# Design review: a minibinder against a DUF2190 family protein

The target was a DUF2190 family protein from Nocardioides.

Target sequence: MADYLPKYFRGPKPNITVGAGGITGGKLLEHDGTVTAAGSKTVIGVAGHDQVAGKAVTYFPLPGNVHRLMAGTGGVTAGDLVKADAAGNVVTATSGTDAAEAIIGTALTTATATNVAEILGK

Starting binder sequence: SRARRIRRLQRKIRGARAEIRAALRVVTRTVNELEDLEKALKKAEKKGKHSKRARRLRRQIRRVQRRIDNQYDFVGVLFNNLDNLQRALRALQ

Predicted complex (target, then binder):
């Protein structure tokens, strides 16, 4: 698993209380501080480090930044729109099939499953 | 030999990843400290929003926030080194 830092980031590093199950750095977060559900419409950003449930984690918001995110099942291809999977990774999204609110960014690089892609956050 | 150089780079990559993980554990501890200070500030503000203790805690919080930023800058240096090692390994494969 790749250790996490965004490739390019500007702006605040806010905190959120980690929800049930804890969080690992580099995983996508729900609005309630848990790892994302598949196809989440309420992704807030990427956990910057590991933390246990009930304690604060620093996270990197998605918009306008380039993140290093693990590709889930099926991988991602450069140019793909991407959405969250249930492990806090990114998978290819299909415009017209996936809700617009579930699209969290665009893949800048190709990565097979378990490898890291660079994602321009939306 | 190529094989020997590949193994040496793989060892260096494992070491670089370990350094990144150690640096991120420091971030976790520092964020825990920040959270404790924020809880203490909330408690102090109930007794006087502009008290001497509340002002002291706000200064401490700002210092800890800067420490977290500096720690992430250091993590960035470690990631640049890892990226360089990974590029060198790919060039041999």
């Amino acid at each position: 698993m790749a250790d996490y830092l965004p490739k390019y980031f500007r702006g605040p590093k806010p905190n959120i209380t980690v929800g049930a199950g804890g969080i690992t750095g580099g995983k996508l977060l729900e609005h309630d501080g848990t790892v994302t559900a598949a196809g989440s419409k309420t992704v807030i950003g990427v956990a910057g480090h590991d933390q246990v449930a009930g304690k604060a984690v620093t996270y990197f918001p998605l918009p306008g930044n380039v993140h290093r995110l693990m590709a889930g099942t099926g991988g991602v291809t450069a140019g793909d729109l991407v959405k969250a999977d249930a492990a806090g990774n990114v998978v290819t999204a299909t415009s017209g099939t996936d809700a617009a609110e579930a699209i969290i960014g665009t893949a800048l690089t190709t990565a097979t499953a378990t490898n890291v892609a660079e994602i321009l956050g939306k | 030999s190529r094989a020997r150089r590949i193994r040496r780079l793989q060892r260096k990559i494992r070491g670089a990843r370990a350094e990144i993980r150690a640096a991120l554990r420091v971030v976790t501890r520092t964020v825990n400290e920040l959270e404790d200070l924020e809880k203490a500030l909330k408690k102090a503000e109930k007794k006087g929003k502009h008290s001497k203790r509340a002002r002291r805690l706000r200064r401490q919080i700002r210092r800890v926030q800067r420490r977290i930023d500096n720690q992430y800058d250091f993590v960035g240096v470690l990631f640049n080194n890892l990226d360089n090692l990974q590029r060198a390994l790919r060039a041999l494969q």

All structures and outcomes described here were computed predictions, not laboratory measurements.

## 1. L24N

Leu24, on the binder's first helix, rested against target Asp3 and was swapped for asparagine. Predicted affinity decreased sharply, and the variant could not be placed reliably on the target. Leucine probably supplied a nonpolar packing surface that the polar amide could not replace. The starting design remained the parent, the best design so far and the basis for the next swap.

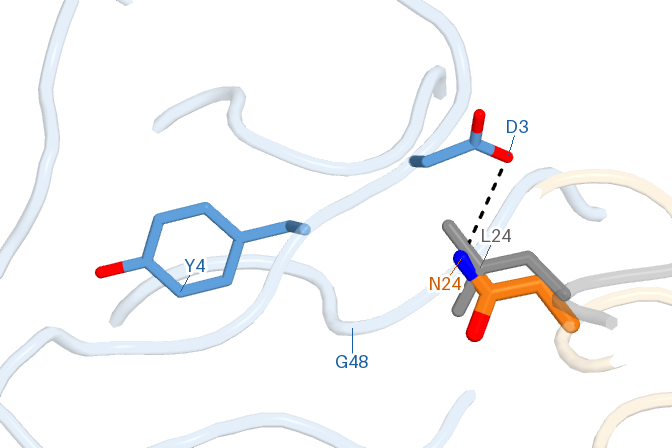
L24N beside target Asp3, Tyr4 and Gly48, with the old side chain in gray, the new one in orange and target residues in blue. Dashes in these pictures mark polar contacts in a single prediction; the text follows the consensus of the predictions, so the two can differ.

## 2. L34A

This swap shortened binder Leu34, a first-helix residue that only grazed target Asn15, to alanine. The result was a decrease in predicted affinity, with no dependable model of the complex. So faint a contact hardly explained the loss, although leucine may have helped hold the binder's own helices together. The swap was dropped.

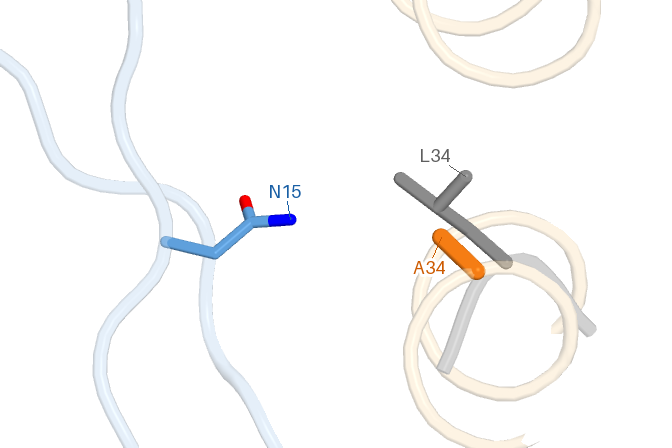
L34A shown with target Asn15.

## 3. R17P

Proline replaced Arg17, which lay on the binder's first helix in marginal contact with target Asp3. Predicted affinity decreased steeply, and the parent was kept. No convincing bound arrangement emerged. Proline lacks the backbone NH needed for helical hydrogen bonding, so a distorted helix was a likely cause, perhaps compounded by the loss of positive charge near the target's aspartate.

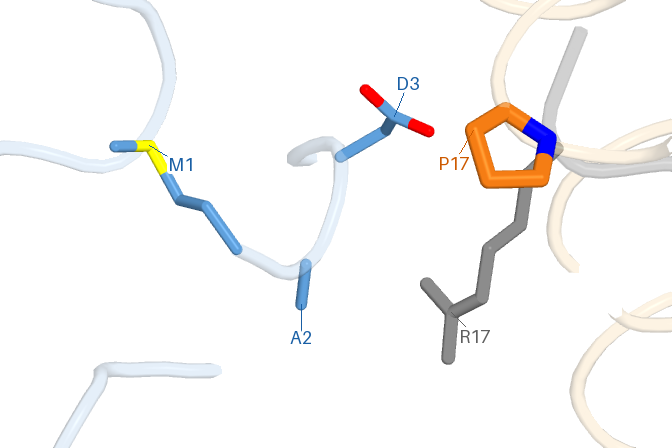
R17P laid onto the parent's pose, near target Met1, Ala2 and Asp3.

## 4. E35Q

Binder Glu35, on the first helix, lay against target Lys55 and Ala56 and hydrogen-bonded to the Ala56 backbone. Swapping it for glutamine increased predicted affinity, and the variant became the parent.

Gln35 kept those contacts and added a hydrogen bond to the backbone of target Gly54, while binder Val31 gained packing against target Val57. An amide can donate hydrogen bonds as well as accept them, which probably suited the exposed backbone of this strand better than a carboxylate did.

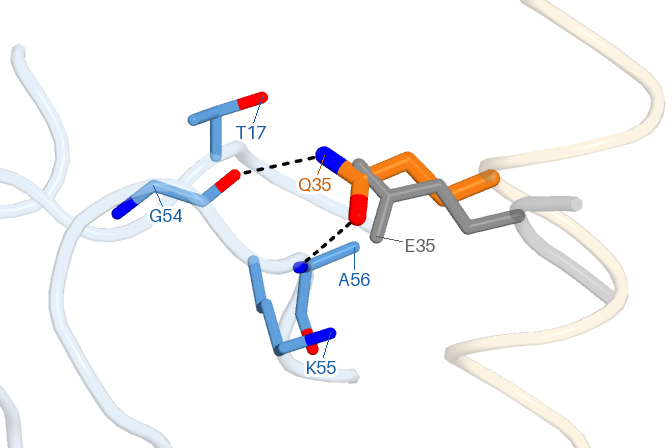
E35Q among target Thr17, Gly54, Lys55 and Ala56.

## 5. L24N

The swap of binder Leu24 for asparagine was repeated in the parent carrying Gln35, where the leucine still sat against target Asp3. Again there was a large decrease in predicted affinity, and leucine stayed.

Asn24 only skimmed target Ala2, Asp3, Tyr4, Gly48 and His49. Several of the parent's contacts also disappeared: a salt bridge from binder Arg17 to target Asp3, the packing of binder Val31 against target Val57, and a hydrogen bond from binder Tyr72 to the backbone of target Gly48. These scattered losses suggested that leucine helped seat the whole binder.

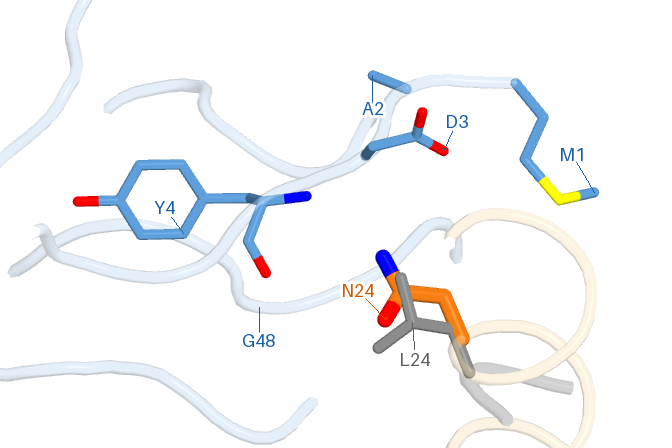
L24N with target Met1, Ala2, Asp3, Tyr4 and Gly48.

## 6. V27M

Val27, which met target His49 from the binder's first helix, was changed to methionine. Predicted affinity decreased greatly, so the swap was set aside. The binder's position on the target became uncertain. One possible reason was that the longer, more flexible side chain did not fit where a compact valine had sat beside the histidine ring.

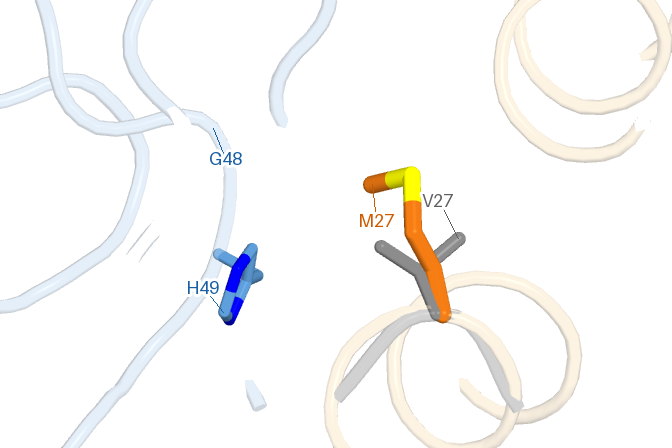
V27M overlaid on the parent's pose, beside target Gly48 and His49.

## 7. V75E

On the binder's second helix, Val75 made nonpolar contact with target Leu5. Glutamate in its place brought a steep decrease in predicted affinity and was not retained. There was no trustworthy complex to inspect, but pressing a carboxylate against leucine would probably strip it of water without offering a polar partner in return.

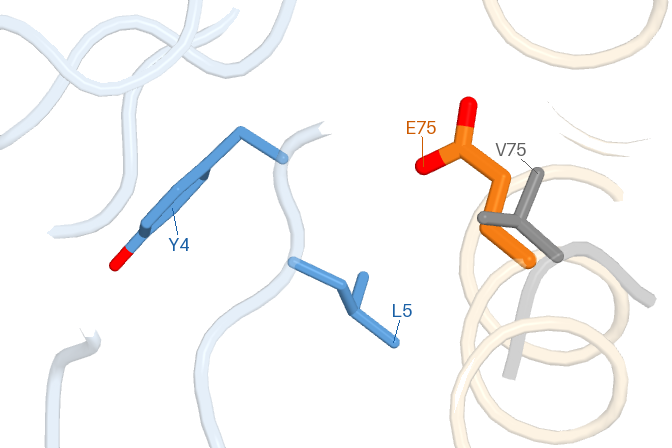
V75E placed on the parent's pose, next to target Tyr4 and Leu5.

## 8. I68E

Glutamate was next substituted for binder Ile68, a second-helix residue that only brushed target Thr58. Predicted affinity increased, and I68E joined E35Q in the parent.

Glu68 formed a hydrogen bond to target Thr58. The gain probably came from replacing a little-used hydrophobic side chain with one that had the reach and polarity to engage the threonine. The contrast with V75E suggested that glutamate's value on this helix depended on having a polar partner opposite it.

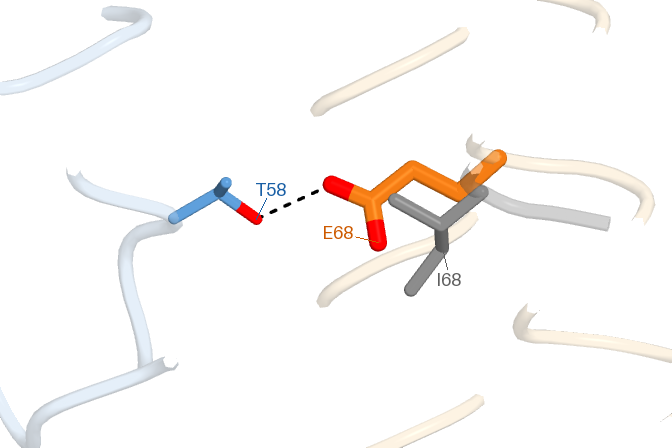
I68E facing target Thr58.

## 9. F79K

Phe79, on the binder's second helix, lay across target Asp3, Tyr4 and Leu5 and was swapped for lysine. This caused a large decrease in predicted affinity, leaving the parent unchanged.

Lys79 preserved only the packing with target Leu5 and put a positive charge near target Arg68. Binder Asp83 lost its salt bridge to that arginine, and binder Gln35 lost its hydrogen bond to the backbone of target Gly54. A new salt bridge between binder Asp73 and target Arg10 apparently could not offset the missing aromatic surface and the likely repulsion.

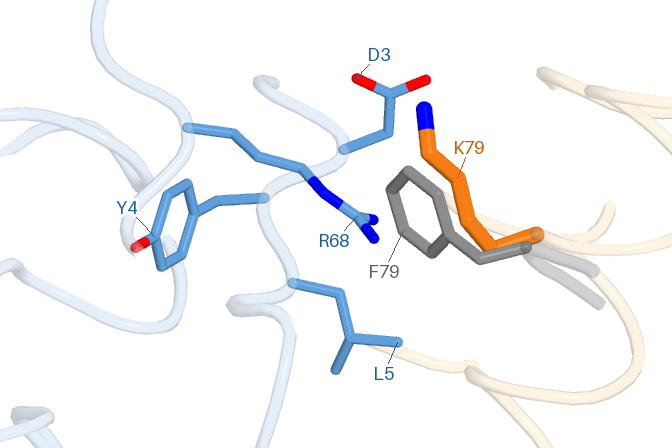
F79K with target Asp3, Tyr4, Leu5 and Arg68.

## 10. L82F

Binder Leu82, on the second helix, had no persistent contact with the target and was replaced by phenylalanine. Predicted affinity was essentially unchanged. The ring found no lasting partner either, suggesting that this position lay outside the working interface. The parent kept its leucine.

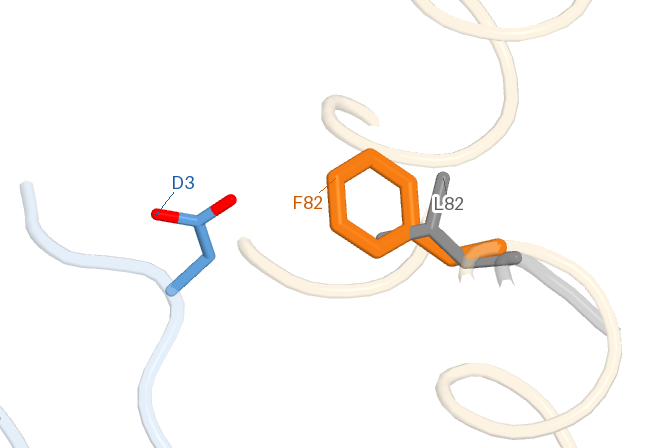
L82F shown with target Asp3.

## 11. V31L

Val31, on the binder's first helix, nestled against target His49, Ala56 and Val57. With leucine there, predicted affinity decreased sharply, and the swap was discarded. The variant had no well-defined placement on the target. Since both residues are hydrophobic, leucine's extra length or different branching was the likely problem.

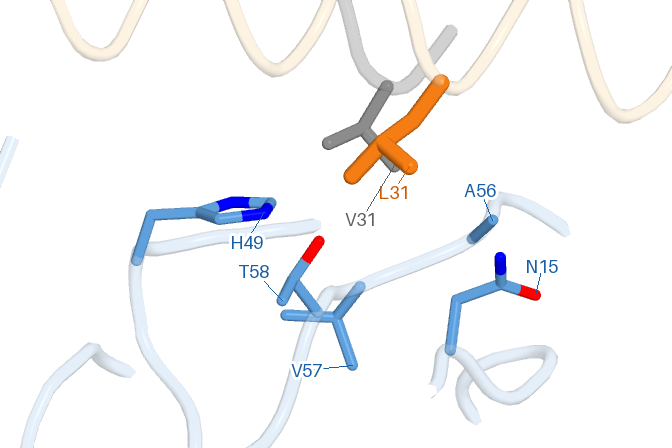
L-for-V swap V31L among target Asn15, His49, Ala56, Val57 and Thr58.

## 12. R25W

Tryptophan took the place of binder Arg25, a first-helix residue that leaned on target Met1. A large decrease in predicted affinity followed, and the parent stood. The modelled complex was too uncertain to show new contacts. A broad, rigid ring may have been harder to accommodate beside the target's N-terminus than flexible arginine.

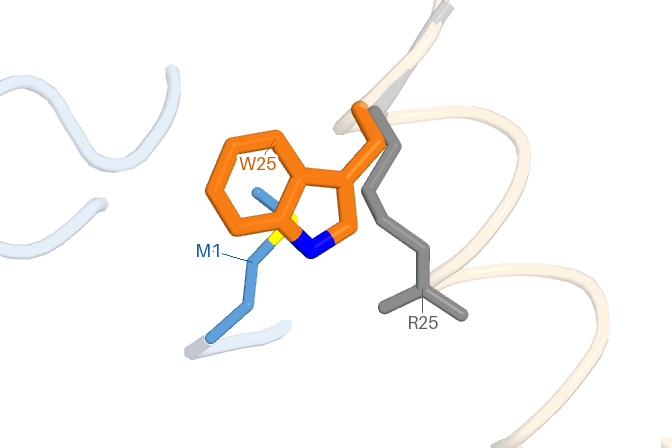
R25W superimposed on the parent's pose, beside target Met1.

## 13. V31S

This trial changed binder Val31, in contact with target His49, Ala56 and Val57, to serine. Predicted affinity decreased heavily, so valine was retained. No reliable binding geometry was found. Serine is smaller and polar, and probably gave up needed packing. Together with V31L, the result pointed to a site sensitive to side-chain size and shape.

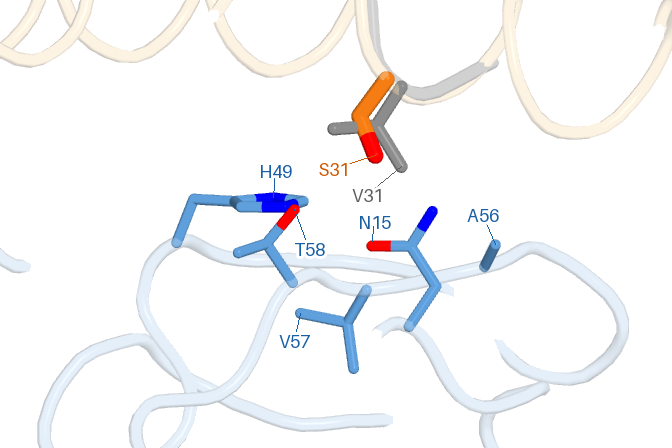
V31S laid onto the parent's pose, with target Asn15, His49, Ala56, Val57 and Thr58.

## 14. R25I

Binder Arg25, the neighbour of target Met1, was swapped for isoleucine. The variant showed a steep decrease in predicted affinity and was not carried forward. As with tryptophan, its placement was unresolved. Either lost charge or added hydrophobic bulk could have been responsible, and these two swaps alone could not distinguish them.

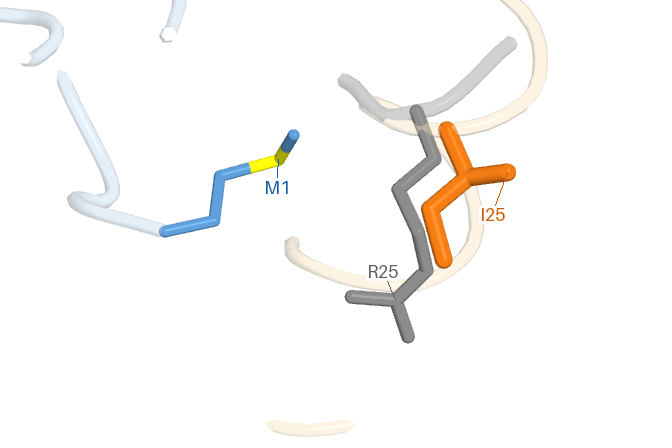
R25I overlaid on the parent's pose, near target Met1.

## 15. R25S

Serine was then tried in place of binder Arg25, again opposite target Met1. Predicted affinity stayed about level, and the parent was not replaced.

Ser25 still rested against target Met1, although binder Gln35 lost its hydrogen bond to the backbone of target Gly54. Arginine's charge therefore seemed dispensable. The position accepted both a long and a short polar residue, making hydrophobic bulk the more plausible fault of tryptophan and isoleucine.

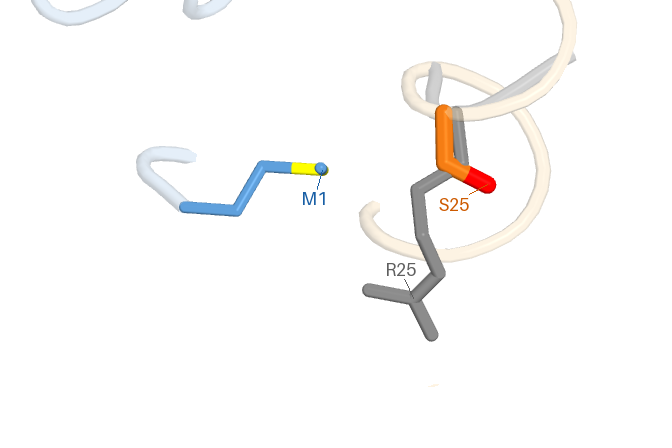
R25S next to target Met1.

## 16. R17E

In this parent, binder Arg17 formed a salt bridge with target Asp3. Reversing its charge with glutamate greatly decreased predicted affinity, and arginine was kept.

Glu17 made only glancing contact with target Asp3. The swap removed an attraction and probably introduced repulsion between carboxylates. Because glutamate is generally comfortable in a helix, this was clearer evidence than R17P that the charge mattered.

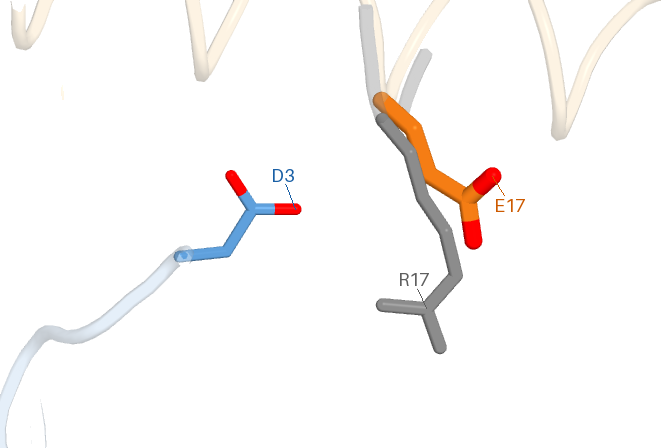
R17E facing target Asp3.

## 17. R21I

Arg21, on the binder's first helix, lightly touched target Met1 and Asp3 and was changed to isoleucine. Predicted affinity decreased by a wide margin, and the swap was rejected. The binder could not be positioned with confidence. Those light contacts did not explain so large a change, though a flexible, positive side chain may have suited the surroundings of target Asp3.

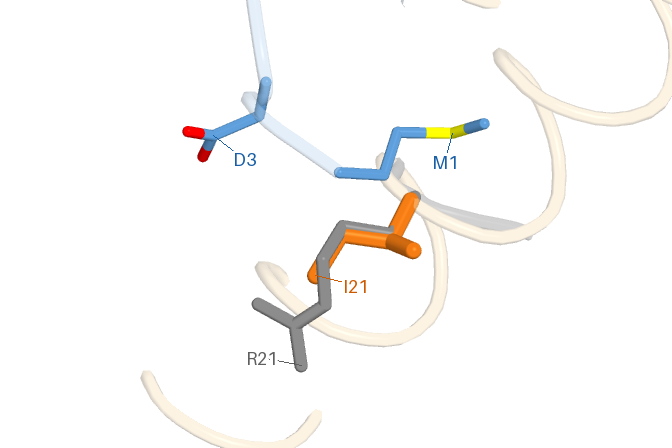
R21I placed on the parent's pose, with target Met1 and Asp3.

## 18. T28V

Binder Thr28, on the first helix, hydrogen-bonded to target His49. It was swapped for valine, which has a similar shape but a methyl group in place of the hydroxyl. Predicted affinity increased, making this variant the parent.

Val28 packed against target His49, while binder Val27 and Val31 ceased to do so, and binder Leu24 gained contact with target Met1. Nonpolar packing may have been worth more here than a hydrogen bond that had to compete with water, although the shifts in neighbouring contacts could also have contributed.

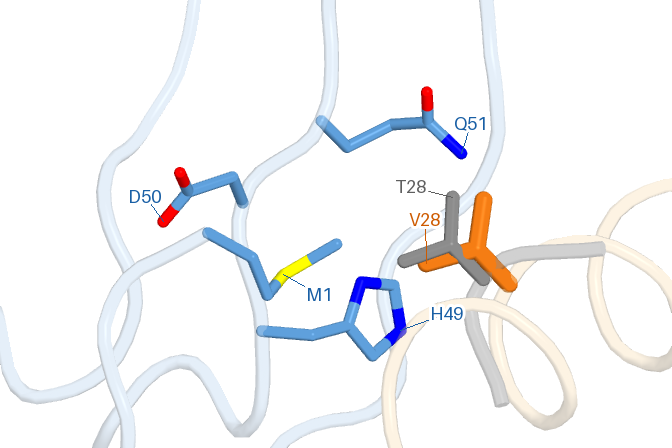
T28V among target Met1, His49, Asp50 and Gln51.

## 19. V31Q

Glutamine replaced binder Val31, which now sat against target Ala56. The decrease in predicted affinity was large, and the parent kept valine.

Gln31 hydrogen-bonded to target Asn15 and Thr58 and lay against target Asn15, Ala56 and Val57, so the contacts alone did not explain the loss. Fitting and partly burying a longer polar side chain may have cost more than those bonds returned. Like leucine and serine, glutamine lacked valine's compact, beta-branched shape.

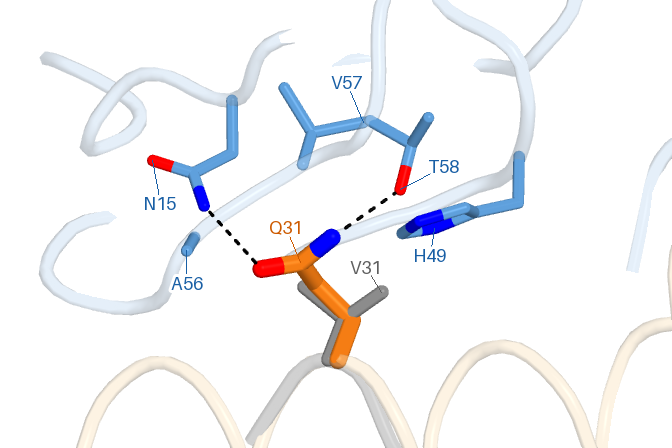
V31Q with target Asn15, His49, Ala56, Val57 and Thr58.

## The final design

The best design carried E35Q, I68E and T28V. Its predicted affinity had increased greatly over the start, and its interface was modelled with confidence.

Final binder sequence: SRARRIRRLQRKIRGARAEIRAALRVVVRTVNELQDLEKALKKAEKKGKHSKRARRLRRQIRRVQRREDNQYDFVGVLFNNLDNLQRALRALQ

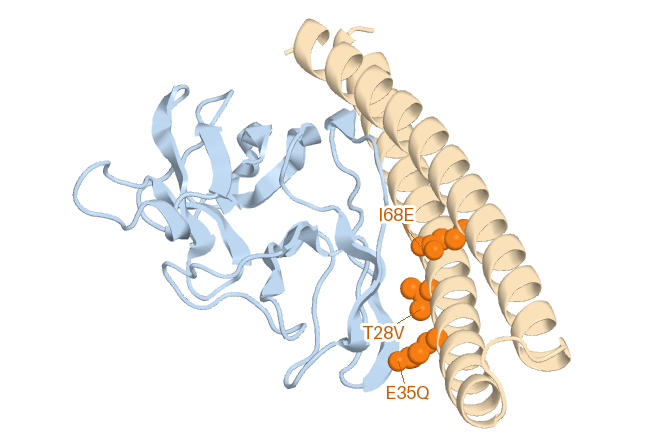
The whole final complex, with the target in pale blue, the binder in pale orange and the side chains changed by T28V, E35Q and I68E as orange spheres.

## What this target wants from a binder

At the target's N-terminal loop, the predictions favored hydrophobic packing supported by complementary charge. Binder Leu24 covered target Met1 and Asp3, binder Val75 met target Leu5, and binder Phe79 spanned target Asp3 to Leu5. Binder Arg17 supplied a positive partner for target Asp3, with binder Arg21 nearby against target Met1.

Around target His49 and Ala56, they favored compact valines at binder positions 28 and 31. The adjoining strand was best served by hydrogen-bonding groups: a neutral amide at binder position 35 for the backbone of target Gly54 and Ala56, and glutamate at binder position 68 for target Thr58.

Other contacts persisted but were never tested by a swap. Binder Ile20 touched target Asp3, binder Asn32 hydrogen-bonded to target Gln51, and binder Tyr72 lay among target Leu5, Lys13, Thr58 and Phe60. Binder Asp69 and Asp83 formed salt bridges with target Lys13 and Arg68, respectively.

On the binder, the predictions argued against polar or charged replacements at 24, 75 and 79, proline or negative charge at 17, and bulky hydrophobic residues at 21 and 25. They also favored leaving Val27, Val31 and Leu34 alone, with Val31 preferred even over a replacement that made more contacts.